The target is an archaeal class IV adenylate cyclase.

Target sequence: MEVEIKAKIENRENVENKLRELGAIFVGEETEEDIYFQHPSRNFALTDEALRIRNGKVLTYKGPKVDKDTKSREEIEVNIENGNKMREILKKLGFVPVAKVRKIRRIYKIGEVTVSIDHLDLLGDFVEIECIGEYSSSRHKVFQLATLLELREFIRKSYLELLIEKIGRIKDQGL

Starting minibinder sequence: MSAEEYVEFLLKKLKKAKAEDDPDSDYDFKAKVKRDKDGNLIIYVYIYNPNDDPDDEKNWDFLFVETYEPQ

A model of the two together, with the target as the first chain:
């Protein structure tokens, strides 16, 4: 089982310094470019589903969350040789692109816990802390680390949801 | 609000949101507009690096698309 939390951060350097002081090991930095698609007749926001192509190479379907206590959901993932042709196929089937979530992700590990420091265009900086294992133990490790990093603004929404929400707020403000 | 006024409003609001939540990054926004059969605007929003040629669309990076129904 995977336990994960996300928090907004104001000073990414401070969080990274604390990770280093705690003995976390820097794993690497990567760019994730996720193009999300809307189904032609099923409203993914209402069904709690997602379809994305990551970096033009991986197609992922995410089903609804199965449980209130975790972020668990069915994920079906396949490597694709040609992302442009996959996008073409999706368009022919009636799917439309809705947003691209691009993040620069710096990954740290401390024991069994993974910490990602993310920068997202328009949205700013975030941290995600995750641990895979027995639920109670994993939850304890994740929240203990969140306390040590002094995280305060916890977020349950996905980056896609945050982006859509921000765009929606702009539209609702009218003038 | 007219189509042109809405796009200008949207871009202005995006700049404000960037300044509030992503102030240290150096990018700006561009938009392309199409109309659907019902007269609704289909607005494609992009990010670009201001150090690049702003008129060269190869430098525009897709961010999101939205539909606006003019009033």

All structures here are models, and every effect on binding is a computed judgement of the modelled interface, not a measurement.

Round 1 changes aspartate 21 to glutamate in the binder's first helix, where Asp21 forms a salt bridge with the target's Lys166. The modelled interface is about as good as before, so the starting sequence remains the working design. Glu21 keeps the bridge and also reaches the target's Lys8, but neighbouring Asp22 loses hold of the target's Leu122. Gain and loss may cancel.

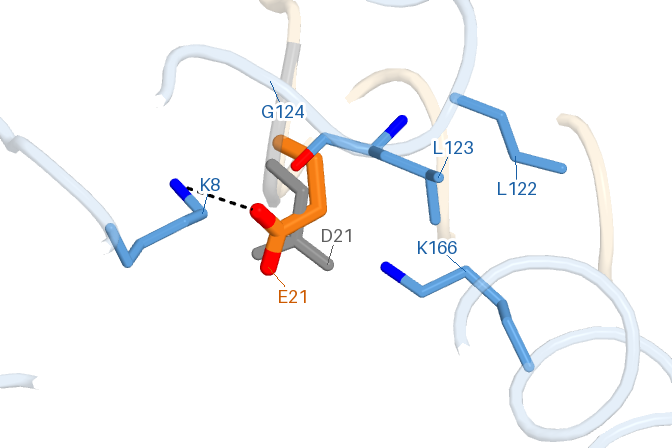
Aspartate 21 to glutamate near the target's Lys8, Leu122 and Lys166, with the old side chain gray, the new one orange and target residues blue. Throughout, dashed lines are the polar contacts of just the one model drawn; a bond that most other predictions lack is treated as absent in the text.

Round 2 changes tyrosine 6 to leucine, early in the same helix, where the ring only grazes the target's Lys171. The design is predicted to bind better, and Leu6 is carried forward. The leucine lightly brushes the target's Leu175, while on the binder's third strand Glu66 moves from target Lys171 to Ile167 and Tyr68 settles against Lys171. The benefit may come from this rearrangement.

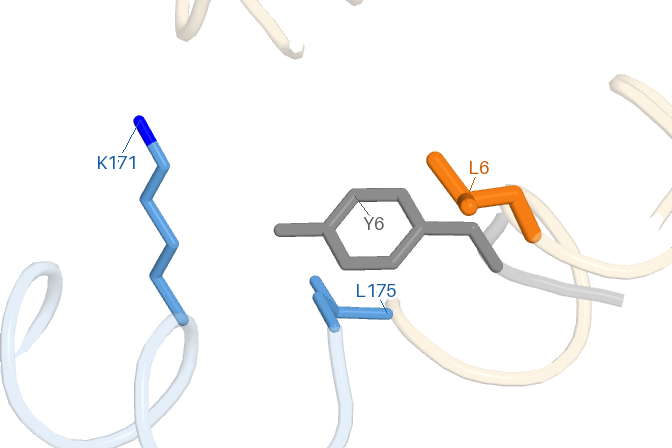
Tyrosine 6 to leucine, with the target's Lys171 and Leu175.

Round 3 combines two helix substitutions, phenylalanine 9 to glutamate and lysine 16 to threonine. Phe9 rests on the target's Gly174, and Lys16 has no lasting target contact. The modelled interface improves, and both join the working design. Glu9 lies against the target's Leu175, Thr16 stays clear, and the binder's Lys13 and Ala17 gain hydrogen bonds involving the backbone at target Gln173 and Lys166, respectively. The helix may be better seated, but neither substitution can be credited alone.

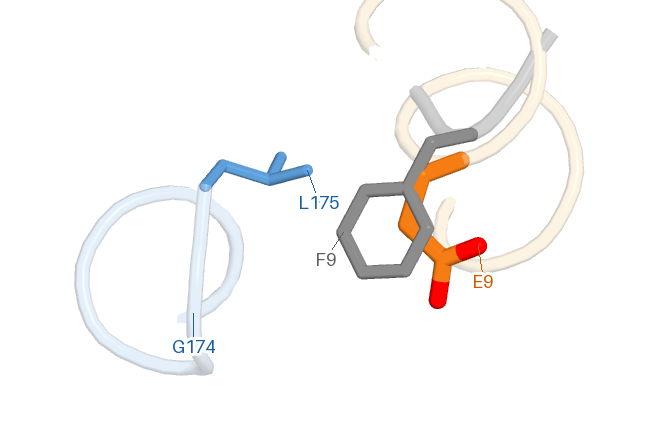
Phenylalanine 9 to glutamate, with the target's Gly174 and Leu175.

Round 4 changes valine 65 to lysine in the third strand. Val65 touches the target's Val98 and pairs with it through a backbone hydrogen bond. Predicted binding is worse, and valine stays. Lys65 keeps both interactions, so the contacts do not explain the decline, though valine's greater preference for strands could matter.

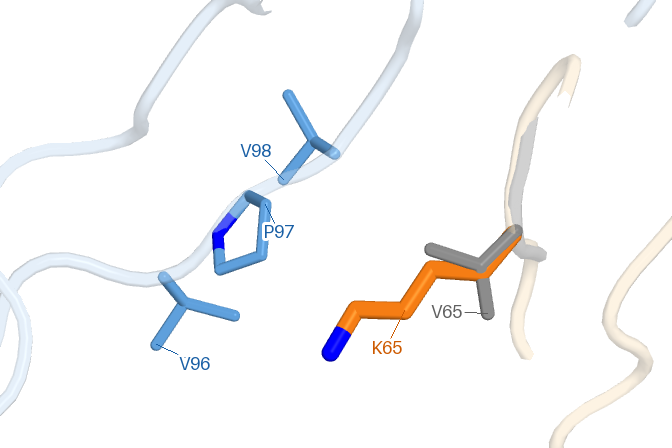
Valine 65 to lysine, with the target's Val96, Pro97 and Val98.

Round 5 changes tyrosine 27 to lysine, in a binder loop where Tyr27 hydrogen-bonds to the backbone of the target's Leu122. This variant is predicted to bind better and becomes the working design. Lys27 forms a salt bridge with the target's Asp121, which probably outweighs the nearby positive charge of target Arg102. The binder's Lys18 also comes to rest on Leu122, although the loop's hydrogen bonds to target His119 disappear.

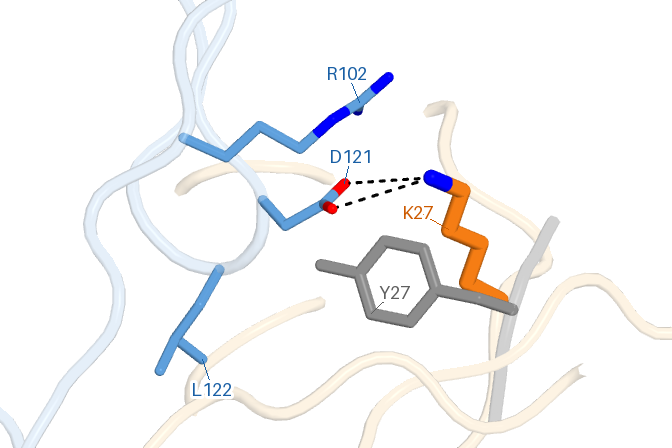
Tyrosine 27 to lysine, with the target's Arg102, Asp121 and Leu122.

Round 6 changes aspartate 21 to glutamine. Besides its bridge to the target's Lys166, Asp21 now touches target Lys8 and Leu123, with a backbone hydrogen bond to Lys8. The modelled interface deteriorates sharply, and the substitution is dropped. Gln21 lies against the target's Leu122, Leu123 and Gly124, but the bridge is gone, as is binder Ala17's hold on Lys166. Since glutamate was tolerated earlier, the missing negative charge is the likely cause.

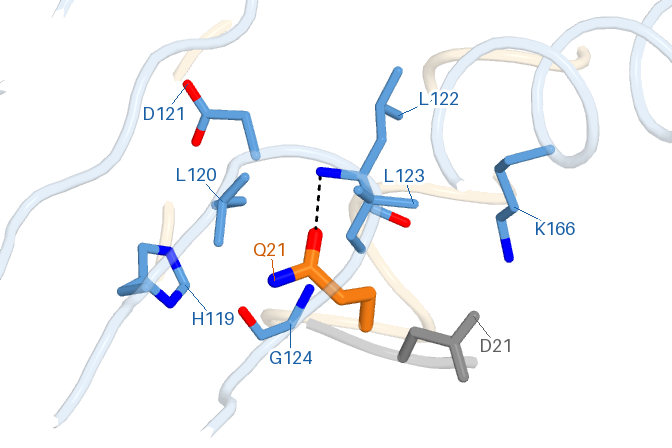
Aspartate 21 to glutamine, with the target's His119 through Gly124 and Lys166.

Round 7 pairs leucine 10 to aspartate with phenylalanine 62 to isoleucine. In the helix, Leu10 touches the target's Leu175, while on the third strand Phe62 lies across target Pro97 through Lys100. Predicted binding is far worse, and neither is kept. The binder cannot be placed reliably, so there are no new contacts to interpret. A charge in a nonpolar patch or the loss of a broad ring could each do harm, and this round cannot separate them.

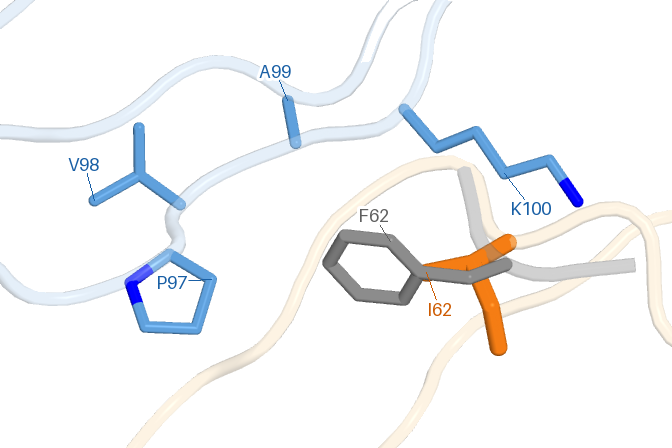
Phenylalanine 62 to isoleucine, with the target's Pro97, Val98, Ala99 and Lys100.

Round 8 changes leucine 14 to asparagine, at a helix position nestled against the target's Leu122 and Ile170. The modelled interface deteriorates, so leucine remains. The binder shifts, with Asn14 touching the target's Ile167 and hydrogen-bonding to its backbone, and binder Lys13 leaving target Ile170 and Gln173. A small polar amide seems poorly suited to this hydrophobic site.

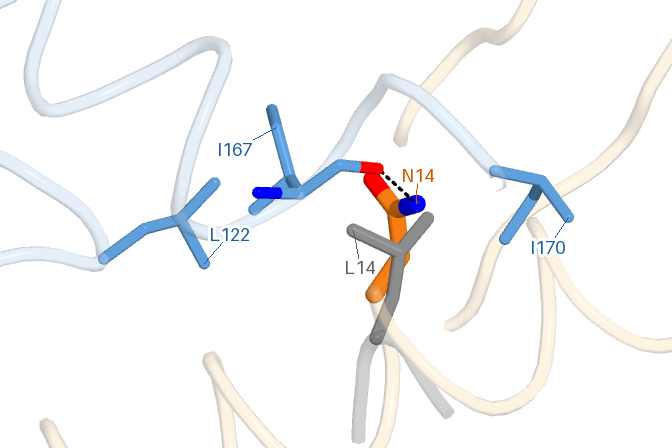
Leucine 14 to asparagine, with the target's Leu122, Ile167 and Ile170.

Round 9 changes the same leucine 14 to methionine. Predicted binding is essentially unchanged, and the working design keeps leucine. Met14 still touches the target's Leu122 and Ile170, suggesting that the site needs a nonpolar side chain of roughly this size more than one exact shape.

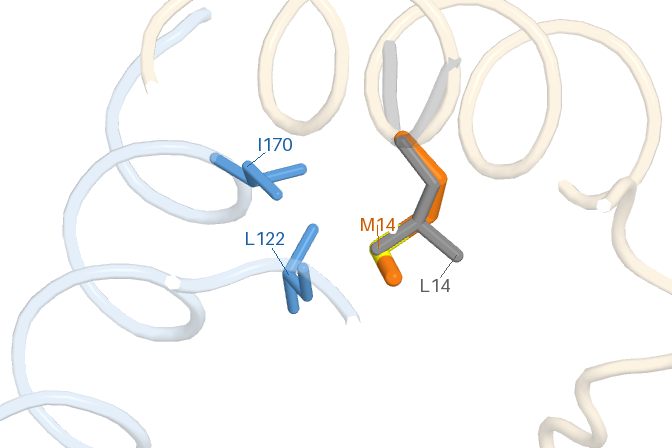
Leucine 14 to methionine, with the target's Leu122 and Ile170.

Round 10 changes lysine 13 to tryptophan. From the helix, Lys13 runs along the target's Ile170, Gln173 and Leu175 and hydrogen-bonds to the Gln173 backbone. The variant is predicted to bind worse and is set aside. Trp13 still touches Ile170 and Gln173 but loses Leu175 and the hydrogen bond, and binder Leu14 parts from Ile170. A rigid ring apparently cannot imitate lysine's flexible stem and polar tip.

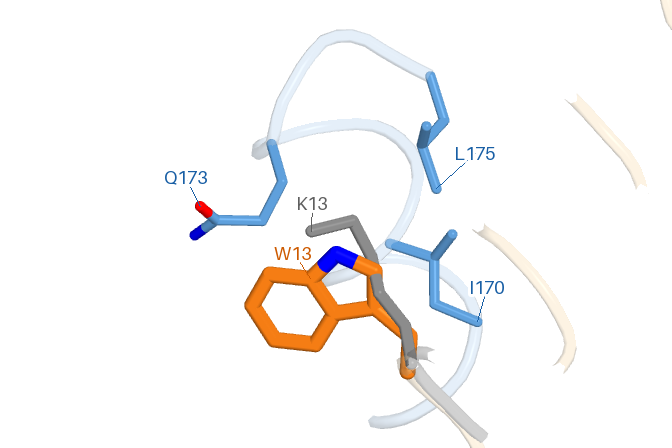
Lysine 13 to tryptophan, with the target's Ile170, Gln173 and Leu175.

Round 11 changes aspartate 21 to alanine, replacing the partner of the target's Lys166 and Lys8. The modelled interface becomes much poorer, and aspartate is retained. Ala21 touches only target Leu123, and binder Asp22 lets go of target Leu122. With both neutral replacements faring badly, the acid appears to anchor this end of the helix.

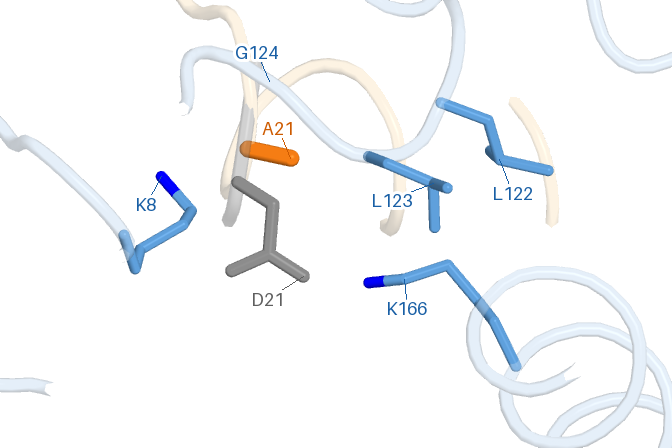
Aspartate 21 to alanine, with the target's Lys8, Leu122, Leu123, Gly124 and Lys166.

Round 12 changes glutamate 9 to valine, where the helix meets the target's Leu175. The modelled interface holds steady, and Glu9 stays. Valine makes the same contact, so the negative charge is probably unimportant here.

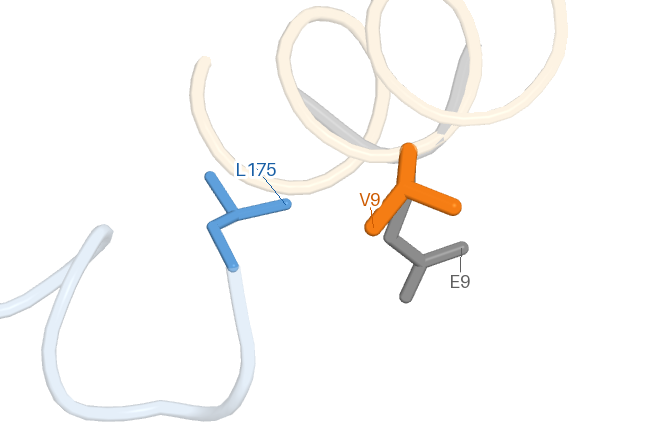
Glutamate 9 to valine, with the target's Leu175.

Round 13 changes lysine 18 to valine, late in the helix, where Lys18 leans on the target's Leu122. The design is predicted to bind far worse, so lysine is kept. Val18 still touches Leu122, but binder Ala17 loses target Lys166 and binder Asp21 loses its hydrogen bond to target Lys8. Valine branches close to the backbone and suits helices poorly, which may unsettle these neighbours.

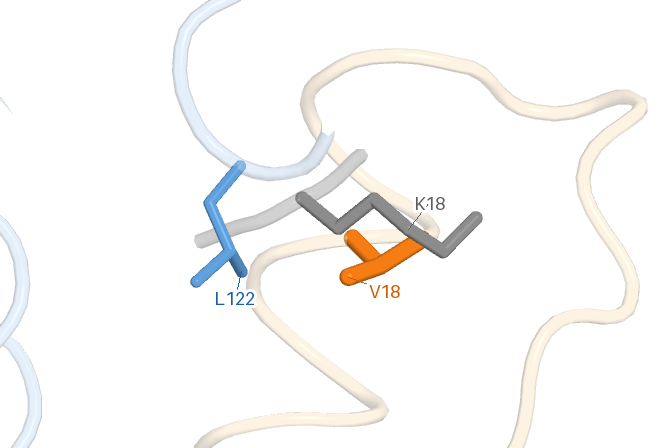
Lysine 18 to valine, with the target's Leu122.

Round 14 changes lysine 13 to phenylalanine, at the position facing the target's Ile170, Gln173 and Leu175. The modelled interface deteriorates greatly, and the working design stands. Phe13 keeps only Ile170, and binder Lys18 loses target Leu122. As with tryptophan, the ring seems to lack lysine's reach, and this one has no polar group at all.

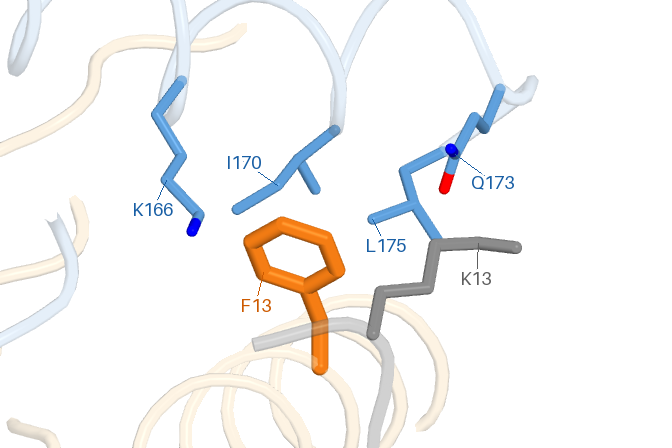
Lysine 13 to phenylalanine, with the target's Lys166, Ile170, Gln173 and Leu175.

Round 15 changes leucine 10 to tryptophan, at a helix position touching only the target's Leu175. Predicted binding improves, and Trp10 enters the working design. Its ring spreads across the target's Ile167, Ile170, Lys171 and Leu175. This wider nonpolar contact probably more than repays the losses, which include binder Lys13's hydrogen bond to target Gln173 and binder Leu14's contact with Ile170.

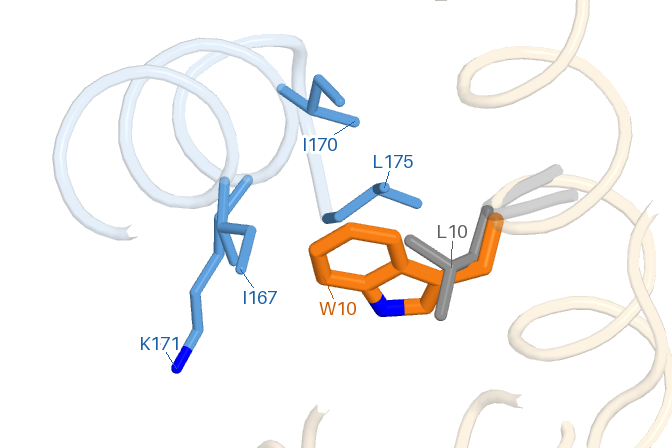
Leucine 10 to tryptophan, with the target's Ile167, Ile170, Lys171 and Leu175.

This is the best design overall. It carries Leu6, Glu9, Trp10, Thr16 and Lys27, has a confidently modelled interface, and is predicted to bind far better than the starting design.

Final sequence: MSAEELVEEWLKKLKTAKAEDDPDSDKDFKAKVKRDKDGNLIIYVYIYNPNDDPDDEKNWDFLFVETYEPQ

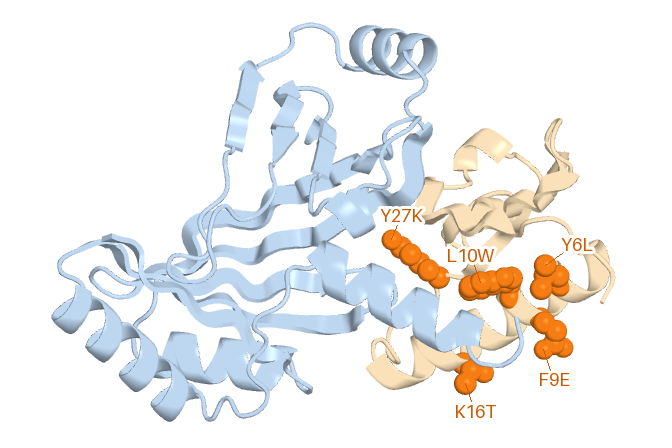
The final complex, with the target pale blue, the binder pale orange and side chains that differ from the start as orange spheres.

Against this target, the predictions favor a helix that covers the hydrophobic surface from Ile167 to Leu175 and extends to Leu122. On the binder, that means tryptophan at 10, leucine or methionine at 14, leucine over tyrosine at 6, and flexible lysines at 13 and 18, while position 9 accepts glutamate or valine. They also favor matched charges, with an acid at binder position 21 for the target's Lys166 and lysine at 27 for its Asp121. The binder's third strand completes the modelled interface, pairing through Leu63 and Val65 with the target's Lys100 and Val98, while Phe62 and Phe64 supply nonpolar contact.

The predictions disfavor a neutral residue at binder position 21, aromatic rings at 13, a small polar residue at 14, valine at 18, lysine at 65, and the combination of Asp10 with Ile62.